# Antibody Fv substitutions against an LprI-like protein

The target is a bacterial lysozyme inhibitor LprI-like N-terminal domain-containing protein.

Target sequence: MFTASSVRSQSIPKIDCNNAQTQSAMNICAAQQARTAELKLNLVYQRAISKFKGTPNEKQLVTAQRAWIQFRDASCTFERDRFKGGTIAPLMYSSCLTELTQQRTQALQRYLSE

Starting Fv, with the heavy chain (HC) and light chain (LC) each numbered sequentially: VH: QVQLQESGPGLVKPSETLSLTCTVSGGSIDDIYLAWGWIRQPPGKGLEWIGSIDDSGSTNYNPSLKSRVTISVDTSKNQFSLKMNSMTAADTAVYYCARIRRTTTGEEVPFSYQFFDYWGQGTLVTVSS VL: QSALTQPPSVSGAPGQRVAISCTGSSANIGDNNLVHWYQQLPRTAPKLLIYGNSFRPSGVPDRFSGSQSGTSASLVITGLQPEDEADYFCQSVDSSGKNVVFGTGTKVTVL

Co-folded model of the target and the binder:
Amino acid sequence: MFTASSVRSQSIPKIDCNNAQTQSAMNICAAQQARTAELKLNLVYQRAISKFKGTPNEKQLVTAQRAWIQFRDASCTFERDRFKGGTIAPLMYSSCLTELTQQRTQALQRYLSE
Amino acid sequence: QVQLQESGPGLVKPSETLSLTCTVSGGSIDDIYLAWGWIRQPPGKGLEWIGSIDDSGSTNYNPSLKSRVTISVDTSKNQFSLKMNSMTAADTAVYYCARIRRTTTGEEVPFSYQFFDYWGQGTLVTVSS
Amino acid sequence: QSALTQPPSVSGAPGQRVAISCTGSSANIGDNNLVHWYQQLPRTAPKLLIYGNSFRPSGVPDRFSGSQSGTSASLVITGLQPEDEADYFCQSVDSSGKNVVFGTGTKVTVL
């Protein structure tokens, strides 16, 4: 007997993030929010780097952003691990990522308005 | 703005190694939110991802090609390169280099993304004796 | 490993609305994956059209829109124009976060 590779995909029910009521749905929606925040930061960061291109501040901003990523990951791991073993832990992690990422985006946006 | 340009031979003999270079201008290759990729397209066919490399030199390869592919980066020249061993007629394709925007968050967060926001013009590589 | 499935072709008259589906396994399109779209005009390189399911890069007209629901994504073109005649590809990254997966491609014909 030989099992063939799956030849069709199956639909996953759509999660309504305006009305997420299970822990699993809330975790998924928080992860979506974290990814959306990261996409925005990525774009704002590229605009900020571009503004300082050719100056010493370009390299300084790269260094600051790398340090910020390390801070983000450590901070959010700490927040998640306060709930280690619980089904809420992914929510706490993603919510931490969103908050810190939005704060960083706002900080970088100030350079674009100068 | 950012431009990518492929360079290398257009003709490769069967069993030989393809070597392509992508030169990046208008932007730095050394960026934590970016990676650099190779994609190919056989004539009249779809797109096939070959692999990518990030600013730290970490690579990811298409599993079906991994045994024959090496991607490298030279930050001093603002270039990245593709080597593909054991070329056959099935490898005849247009080869594109492209810039990738990617996630920087840890592997435990779903919705990882990689997408190709700037592409080179492509170079046709024909495998023929 | 497996490609995302797209219809081989769709067509419409100028001014009409067309939609292109992109379907994958839950590993390739689902609660953990974002879908991106590329336009490839004849004899040119692909160009980013939509990223992150629904975001348009600067310079892409708002008549192009994207969405994702379940294991399916959709690119919609409203107000179809002759210059929209091209091949369109969807793309995701699989659930490992490492493997890029392209769709099979859809030729849009303007009648």
């Amino acid at each position: 007997m030989f099992t063939a590779s799956s030849v069709r995909s199956q639909s996953i029910p759509k999660i309504d993030c305006n009305n997420a009521q299970t822990q699993s749905a809330m975790n998924i929606c928080a992860a979506q929010q974290a990814r959306t925040a990261e996409l925005k930061l990525n774009l704002v960061y590229q605009r900020a780097i571009s503004k300082f291109k050719g100056t010493p501040n370009e390299k300084q901003l790269v260094t600051a952003q790398r340090a910020w990523i390390q801070f983000r990951d450590a901070s959010c791991t700490f927040e998640r691990d306060r709930f280690k073993g619980g089904t809420i832990a992914p929510l706490m992690y993603s919510s931490c990522l969103t908050e810190l990422t939005q704060q960083r985006t706002q900080a970088l946006q100030r350079y674009l308005s100068e | 703005q950012v431009q990518l340009q492929e360079s290398g031979p257009g003709l490769v003999k069967p069993s030989e190694t393809l070597s392509l270079t992508c030169t990046v201008s208008g932007g730095s290759i050394d960026d934590i939110y970016l990676a650099w990729g190779w994609i190919r397209q056989p004539p009249g066919k779809g797109l096939e991802w070959i692999g990518s490399i990030d600013d730290s030199g970490s690579t990811n390869y298409n599993p079906s090609l991994k045994s024959r592919v090496t991607i490298s980066v030279d930050t001093s020249k603002n270039q990245f390169s593709l080597k593909m061993n054991s070329m056959t007629a099935a490898d005849t394709a247009v080869y594109y280099c492209a810039r990738i925007r990617r996630t920087t968050t840890g592997e435990e967060v779903p919705f990882s993304y990689q997408f190709f926001d700037y592409w080179g013009q492509g170079t046709l590589v024909t495998v023929s004796s | 490993q497996s490609a995302l499935t797209q219809p081989p072709s769709v067509s419409g008259a100028p001014g009409q609305r067309v939609a292109i589906s992109c379907t994958g396994s839950s590993a390739n399109i689902g609660d953990n994956n974002l879908v991106h779209w590329y336009q490839q005009l004849p004899r040119t390189a692909p160009k980013l059209l939509i990223y992150g399911n629904s975001f348009r890069p600067s310079g892409v007209p708002d008549r192009f829109s994207g969405s994702q629901s379940g294991t399916s994504a959709s690119l919609v073109i409203t107000g179809l124009q002759p210059e929209d005649e091209a091949d369109y590809f969807c793309q995701s990254v699989d659930s490992s976060g490492k493997n890029v997966v392209f769709g099979t491609g859809t030729k849009v014909t303007v009648l």

All structures and outcomes here are computed predictions, with no experiment behind them.

## The heavy-chain loops H1 and H3

The first mutant, HC D31N in CDR-H1, scores level with the starting design, which remains the parent sequence. The substitution removes a negative charge while keeping the side chain's size. Neither version settles into a reliable pose on the target, so there are no contacts to compare.

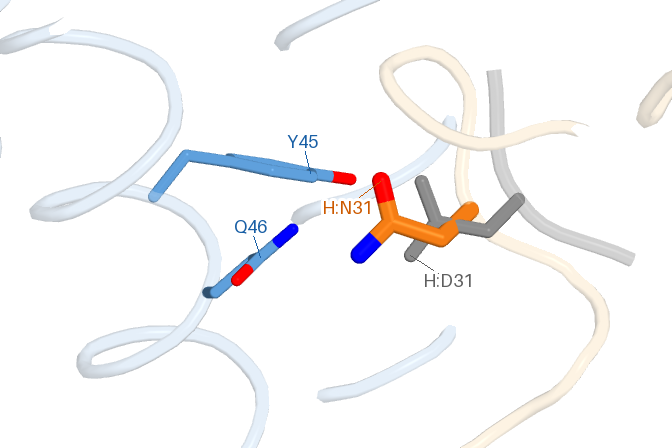
HC D31N is shown with target Y45 and Q46, with the old side chain in gray, the new one in orange and target residues in blue. Here and below, any dashes link polar atoms that lie close in one sampled model; only those that persist from model to model count as bonds in the text.

HC D30Y, one position earlier in the loop, comes out behind in the prediction and is dropped. A short carboxylate gives way to a large aromatic ring. With the binding geometry uncertain before and after, contacts cannot show whether the lost charge or the added bulk matters.

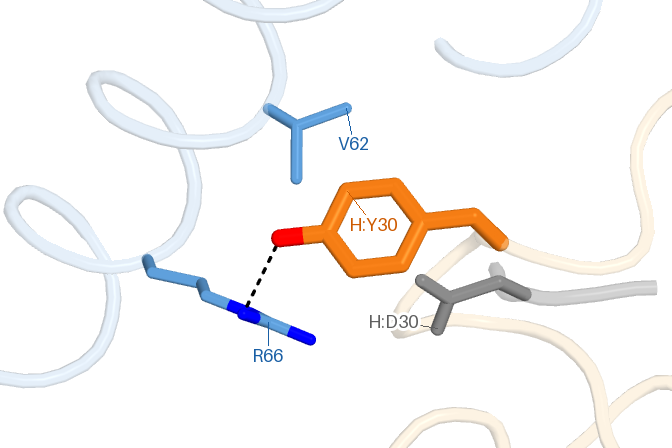
HC D30Y is shown with target V62 and R66.

With HC F111Y in CDR-H3, the modelled interaction stays about the same, and the parent sequence keeps phenylalanine. The substitution adds only a hydroxyl to the ring, and the antibody's placement remains unresolved.

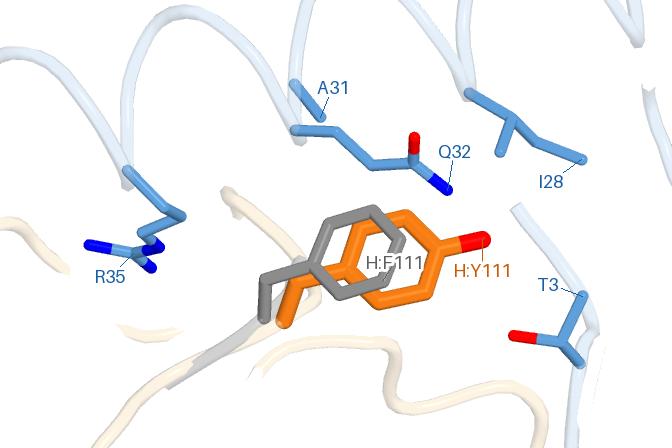
HC F111Y is shown with target I28, A31, Q32 and R35.

HC T105D, also in CDR-H3, roughly ties with the parent sequence and is not kept. An acid replaces a small, neutral, branched side chain, and neither gives a dependable pose.

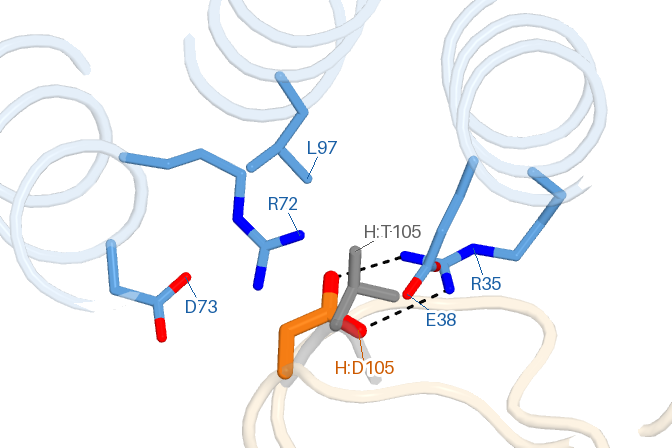
HC T105D is shown with target R35, E38, R72, D73 and L97.

HC N replacing tyrosine later in that loop, the substitution Y113N, scores below the parent sequence and is set aside. Asparagine can still form hydrogen bonds but lacks the ring's reach and surface. That may be the cost, although neither structure is certain enough to say.

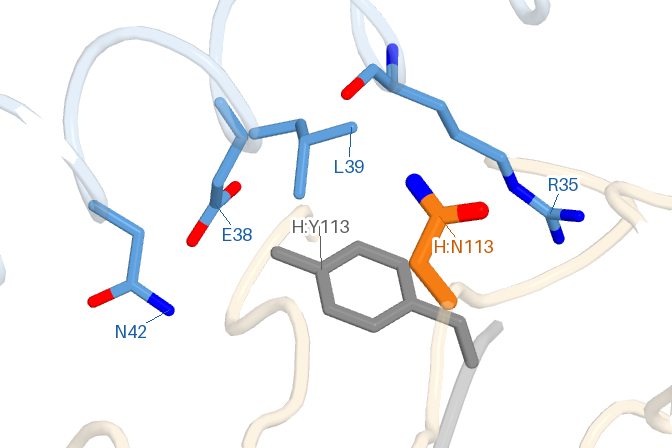
HC Y113N is shown with target R35, E38, L39 and N42.

## The light-chain loops and neighbouring CDR-H3

LC D31H in CDR-L1 comes out ahead in the prediction and becomes the parent sequence. The antibody, previously without a clear placement, now adopts a defined pose in which LC H31 rests against I28 on a target helix. A largely neutral ring plausibly suits this hydrophobic side chain better than a carboxylate, which is costly to withdraw from water.

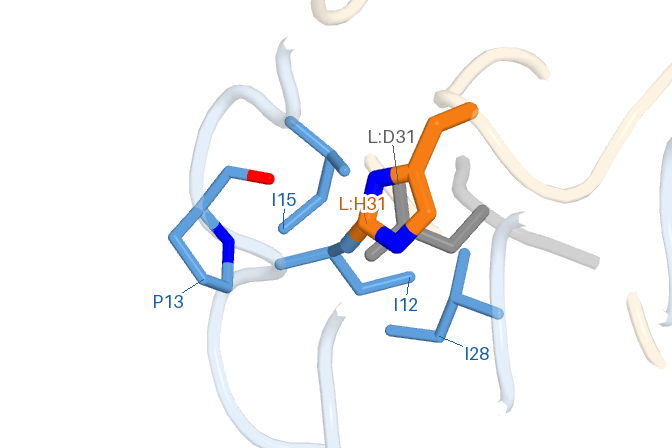
LC D31H is shown with target I12, P13, I15 and I28.

HC R101F in CDR-H3 leaves the prediction essentially unchanged, so arginine stays. HC R101 hydrogen-bonds to target N42 and lies against Q46, whereas phenylalanine packs across target L39, N42, L43 and Q46 without that bond. Elsewhere, HC D30 loses its salt bridge to target R66, HC T104 its hydrogen bond to target R72, and HC F111 its contact with target I28. The broader hydrophobic packing may roughly offset these losses.

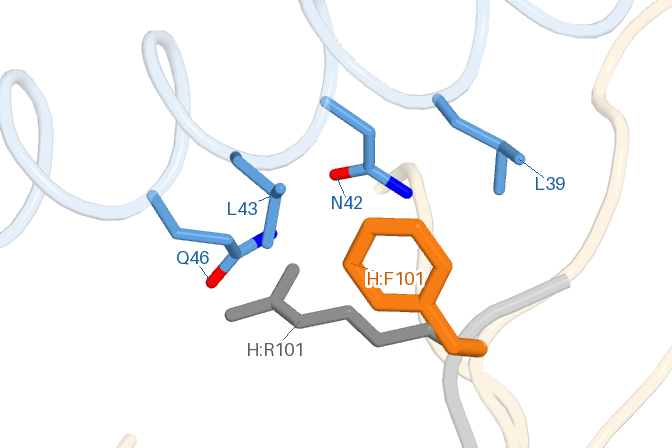
HC R101F is shown with target L39, N42, L43 and Q46.

With HC Y113R, the modelled interaction gets much weaker, and the mutant is discarded. The tyrosine sits against target L39, while the arginine mutant has no trustworthy pose at all. A flexible, charged side chain is probably a poor replacement for a ring beside this leucine.

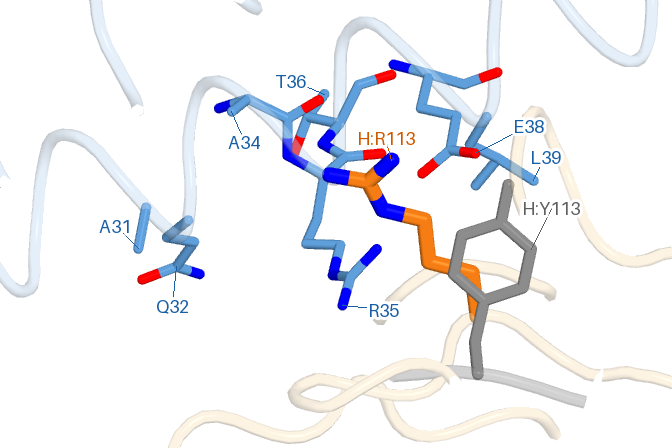
HC Y113R is laid onto the parent sequence's pose, with target residues including R35, E38 and L39.

LC G52S in CDR-L2 scores on a par with the parent sequence and is not carried forward. Glycine and serine both only graze target L39, which suggests that a small addition here has little to engage.

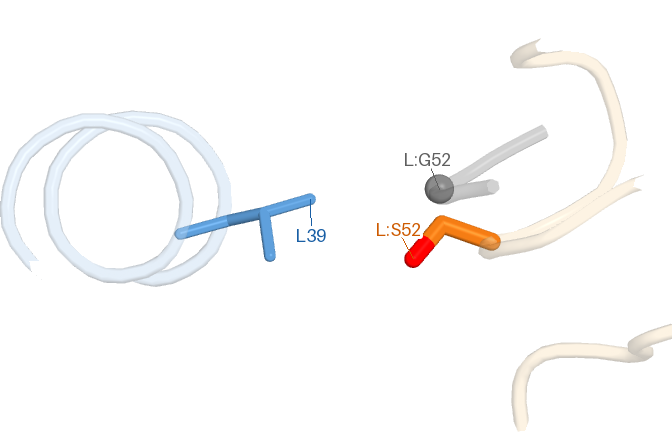
LC G52S is shown with target L39.

## Heavy-chain loops along the target helices

HC Y33F in CDR-H1 comes out about even in the prediction, and tyrosine is retained. HC Y33 packs against target N42, Y45, Q65 and I69 and hydrogen-bonds to Q65. Phenylalanine gives up that bond but keeps the packing, adding contact with target L41 and a backbone hydrogen bond with N42. The hydroxyl appears dispensable as long as the ring remains.

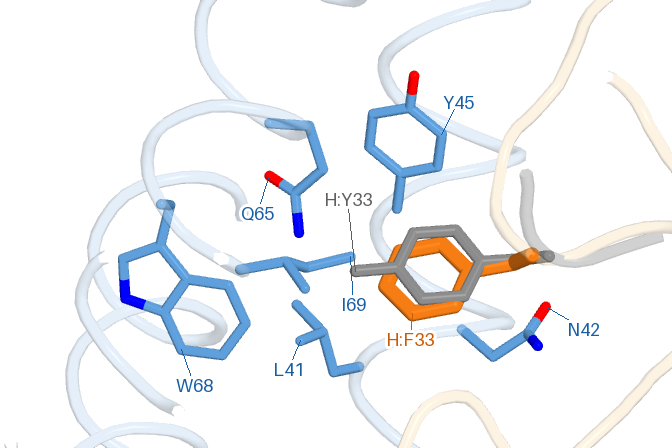
HC Y33F is shown with target L41, N42, Y45, Q65 and I69.

HC T105I in CDR-H3 scores far above the parent sequence and takes its place. Threonine only brushes target R35, E38, R72 and D73. Isoleucine nestles against target R35, E38 and L97 and forms backbone hydrogen bonds with R35 and E38. Its neighbours engage too: HC T103 gains hydrogen bonds to target R35 and E38, and HC T104 gains a backbone hydrogen bond with target R72.

Isoleucine keeps threonine's branched shape but is larger and nonpolar, so its side chain cannot make these hydrogen bonds itself. It likely anchors the loop against the leucine and the hydrocarbon stems of the charged residues, positioning nearby polar groups to bond. Aspartate, which made no difference here earlier, offers no such surface, though it was tried before LC D31H was present.

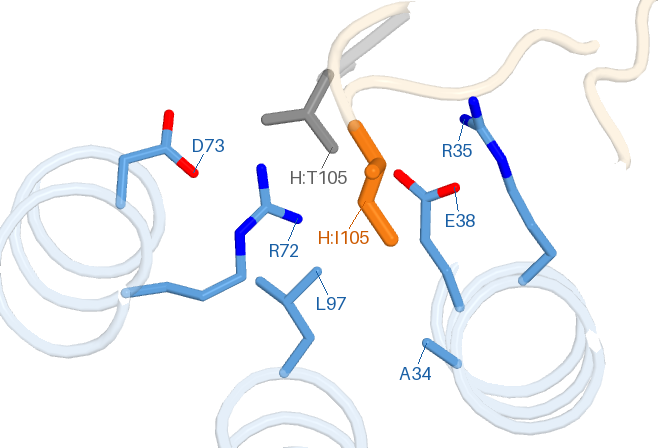
HC T105I is shown with target R35, E38, R72, D73 and L97.

HC Y113V falls far behind the new parent sequence in the prediction and is rejected. Valine still touches target L39 but loses the hydrogen bond that tyrosine now makes to target E38. Gains elsewhere do not compensate: a hydrogen bond from HC D31 to target Q46, a salt bridge from HC E108 to target R80, and LC H31 packing against target I28. Since asparagine, arginine and valine all score below tyrosine, this position seems to need its combination of ring, reach and polar tip.

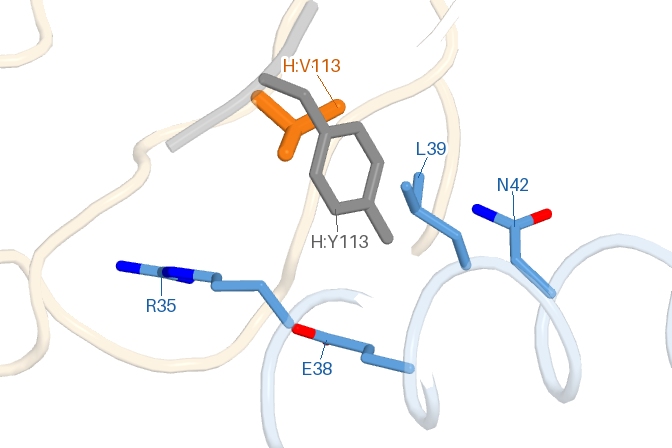
HC Y113V is shown with target R35, E38, L39 and N42.

The modelled interaction holds steady with HC F111A, and the parent sequence is unchanged. Phenylalanine spreads over target I28, A31, Q32 and R35, while alanine reaches only Q32. The contacts do not explain why losing so much packing costs so little.

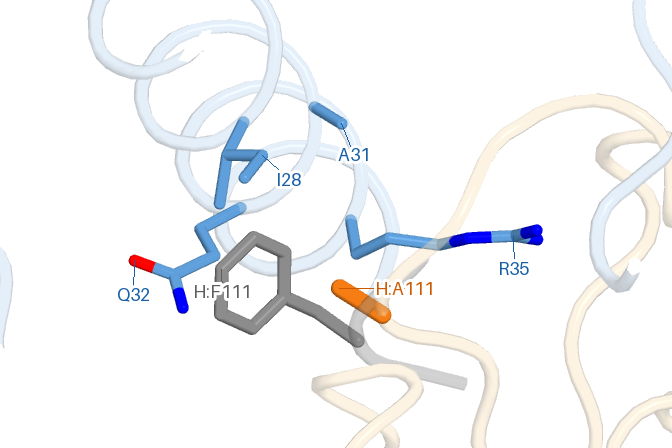
HC F111A is shown with target I28, A31, Q32 and R35.

HC D31N, now made alongside LC D31H and HC T105I, scores above the parent sequence and is kept. Aspartate only skims target Y45 and Q46, whereas asparagine packs against Y45. A neutral amide may lie more comfortably on that aromatic ring than a charged group does. The same substitution made no difference in the starting design, perhaps because this contact only helps once the antibody has a settled pose.

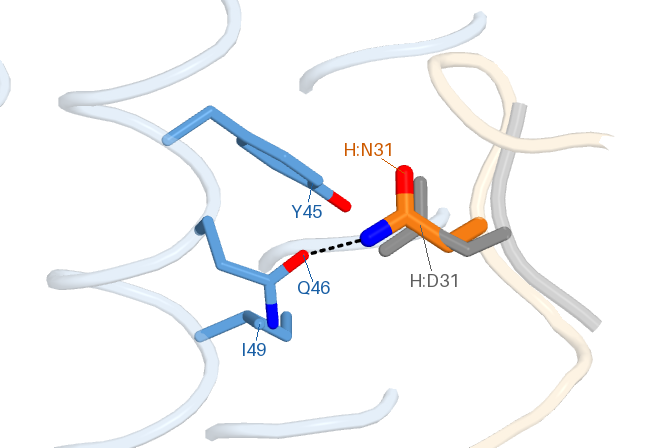
HC D31N is shown with target Y45, Q46 and I49.

## The whole interface

The best design carries LC D31H, HC T105I and HC D31N. It comes out far ahead of the start in the prediction, and its interface is modelled with confidence.

Final Fv: VH: QVQLQESGPGLVKPSETLSLTCTVSGGSIDNIYLAWGWIRQPPGKGLEWIGSIDDSGSTNYNPSLKSRVTISVDTSKNQFSLKMNSMTAADTAVYYCARIRRTTIGEEVPFSYQFFDYWGQGTLVTVSS VL: QSALTQPPSVSGAPGQRVAISCTGSSANIGHNNLVHWYQQLPRTAPKLLIYGNSFRPSGVPDRFSGSQSGTSASLVITGLQPEDEADYFCQSVDSSGKNVVFGTGTKVTVL

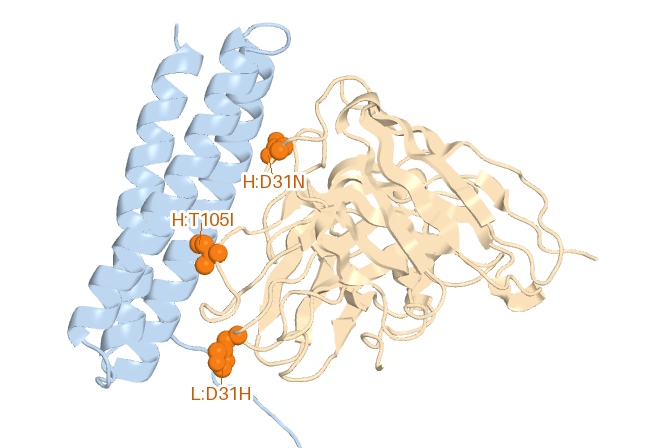
The final complex is shown with the target in pale blue, the binder in pale orange and the side chains that differ from the start as orange spheres.

The predictions favor a binder whose CDR-H3 combines packing with hydrogen bonds along the target helix bearing R35, E38, L39 and N42. They prefer a branched hydrophobic side chain, isoleucine, at HC 105 against target R35, E38 and L97, and tyrosine at HC 113 against target E38 and L39. In the final model, HC T103, HC T104 and the loop backbone supply hydrogen bonds around target R35, E38 and R72, while HC R101 bonds to target N42 and Q46.

On either side, the predictions favor largely neutral residues over aspartate: histidine at LC 31 against target I28 and, once the pose is established, asparagine at HC 31 against target Y45. Acids still have a place opposite a positive charge, as HC D30 and HC D55 both form salt bridges with target R66. Either tyrosine or phenylalanine serves at HC 33, and HC 101, HC 111 and LC 52 tolerate the substitutions tried without benefit. The changes to avoid, by these predictions, are tyrosine at HC 30, tested only in the starting design, and above all a shorter or positively charged replacement for HC Y113.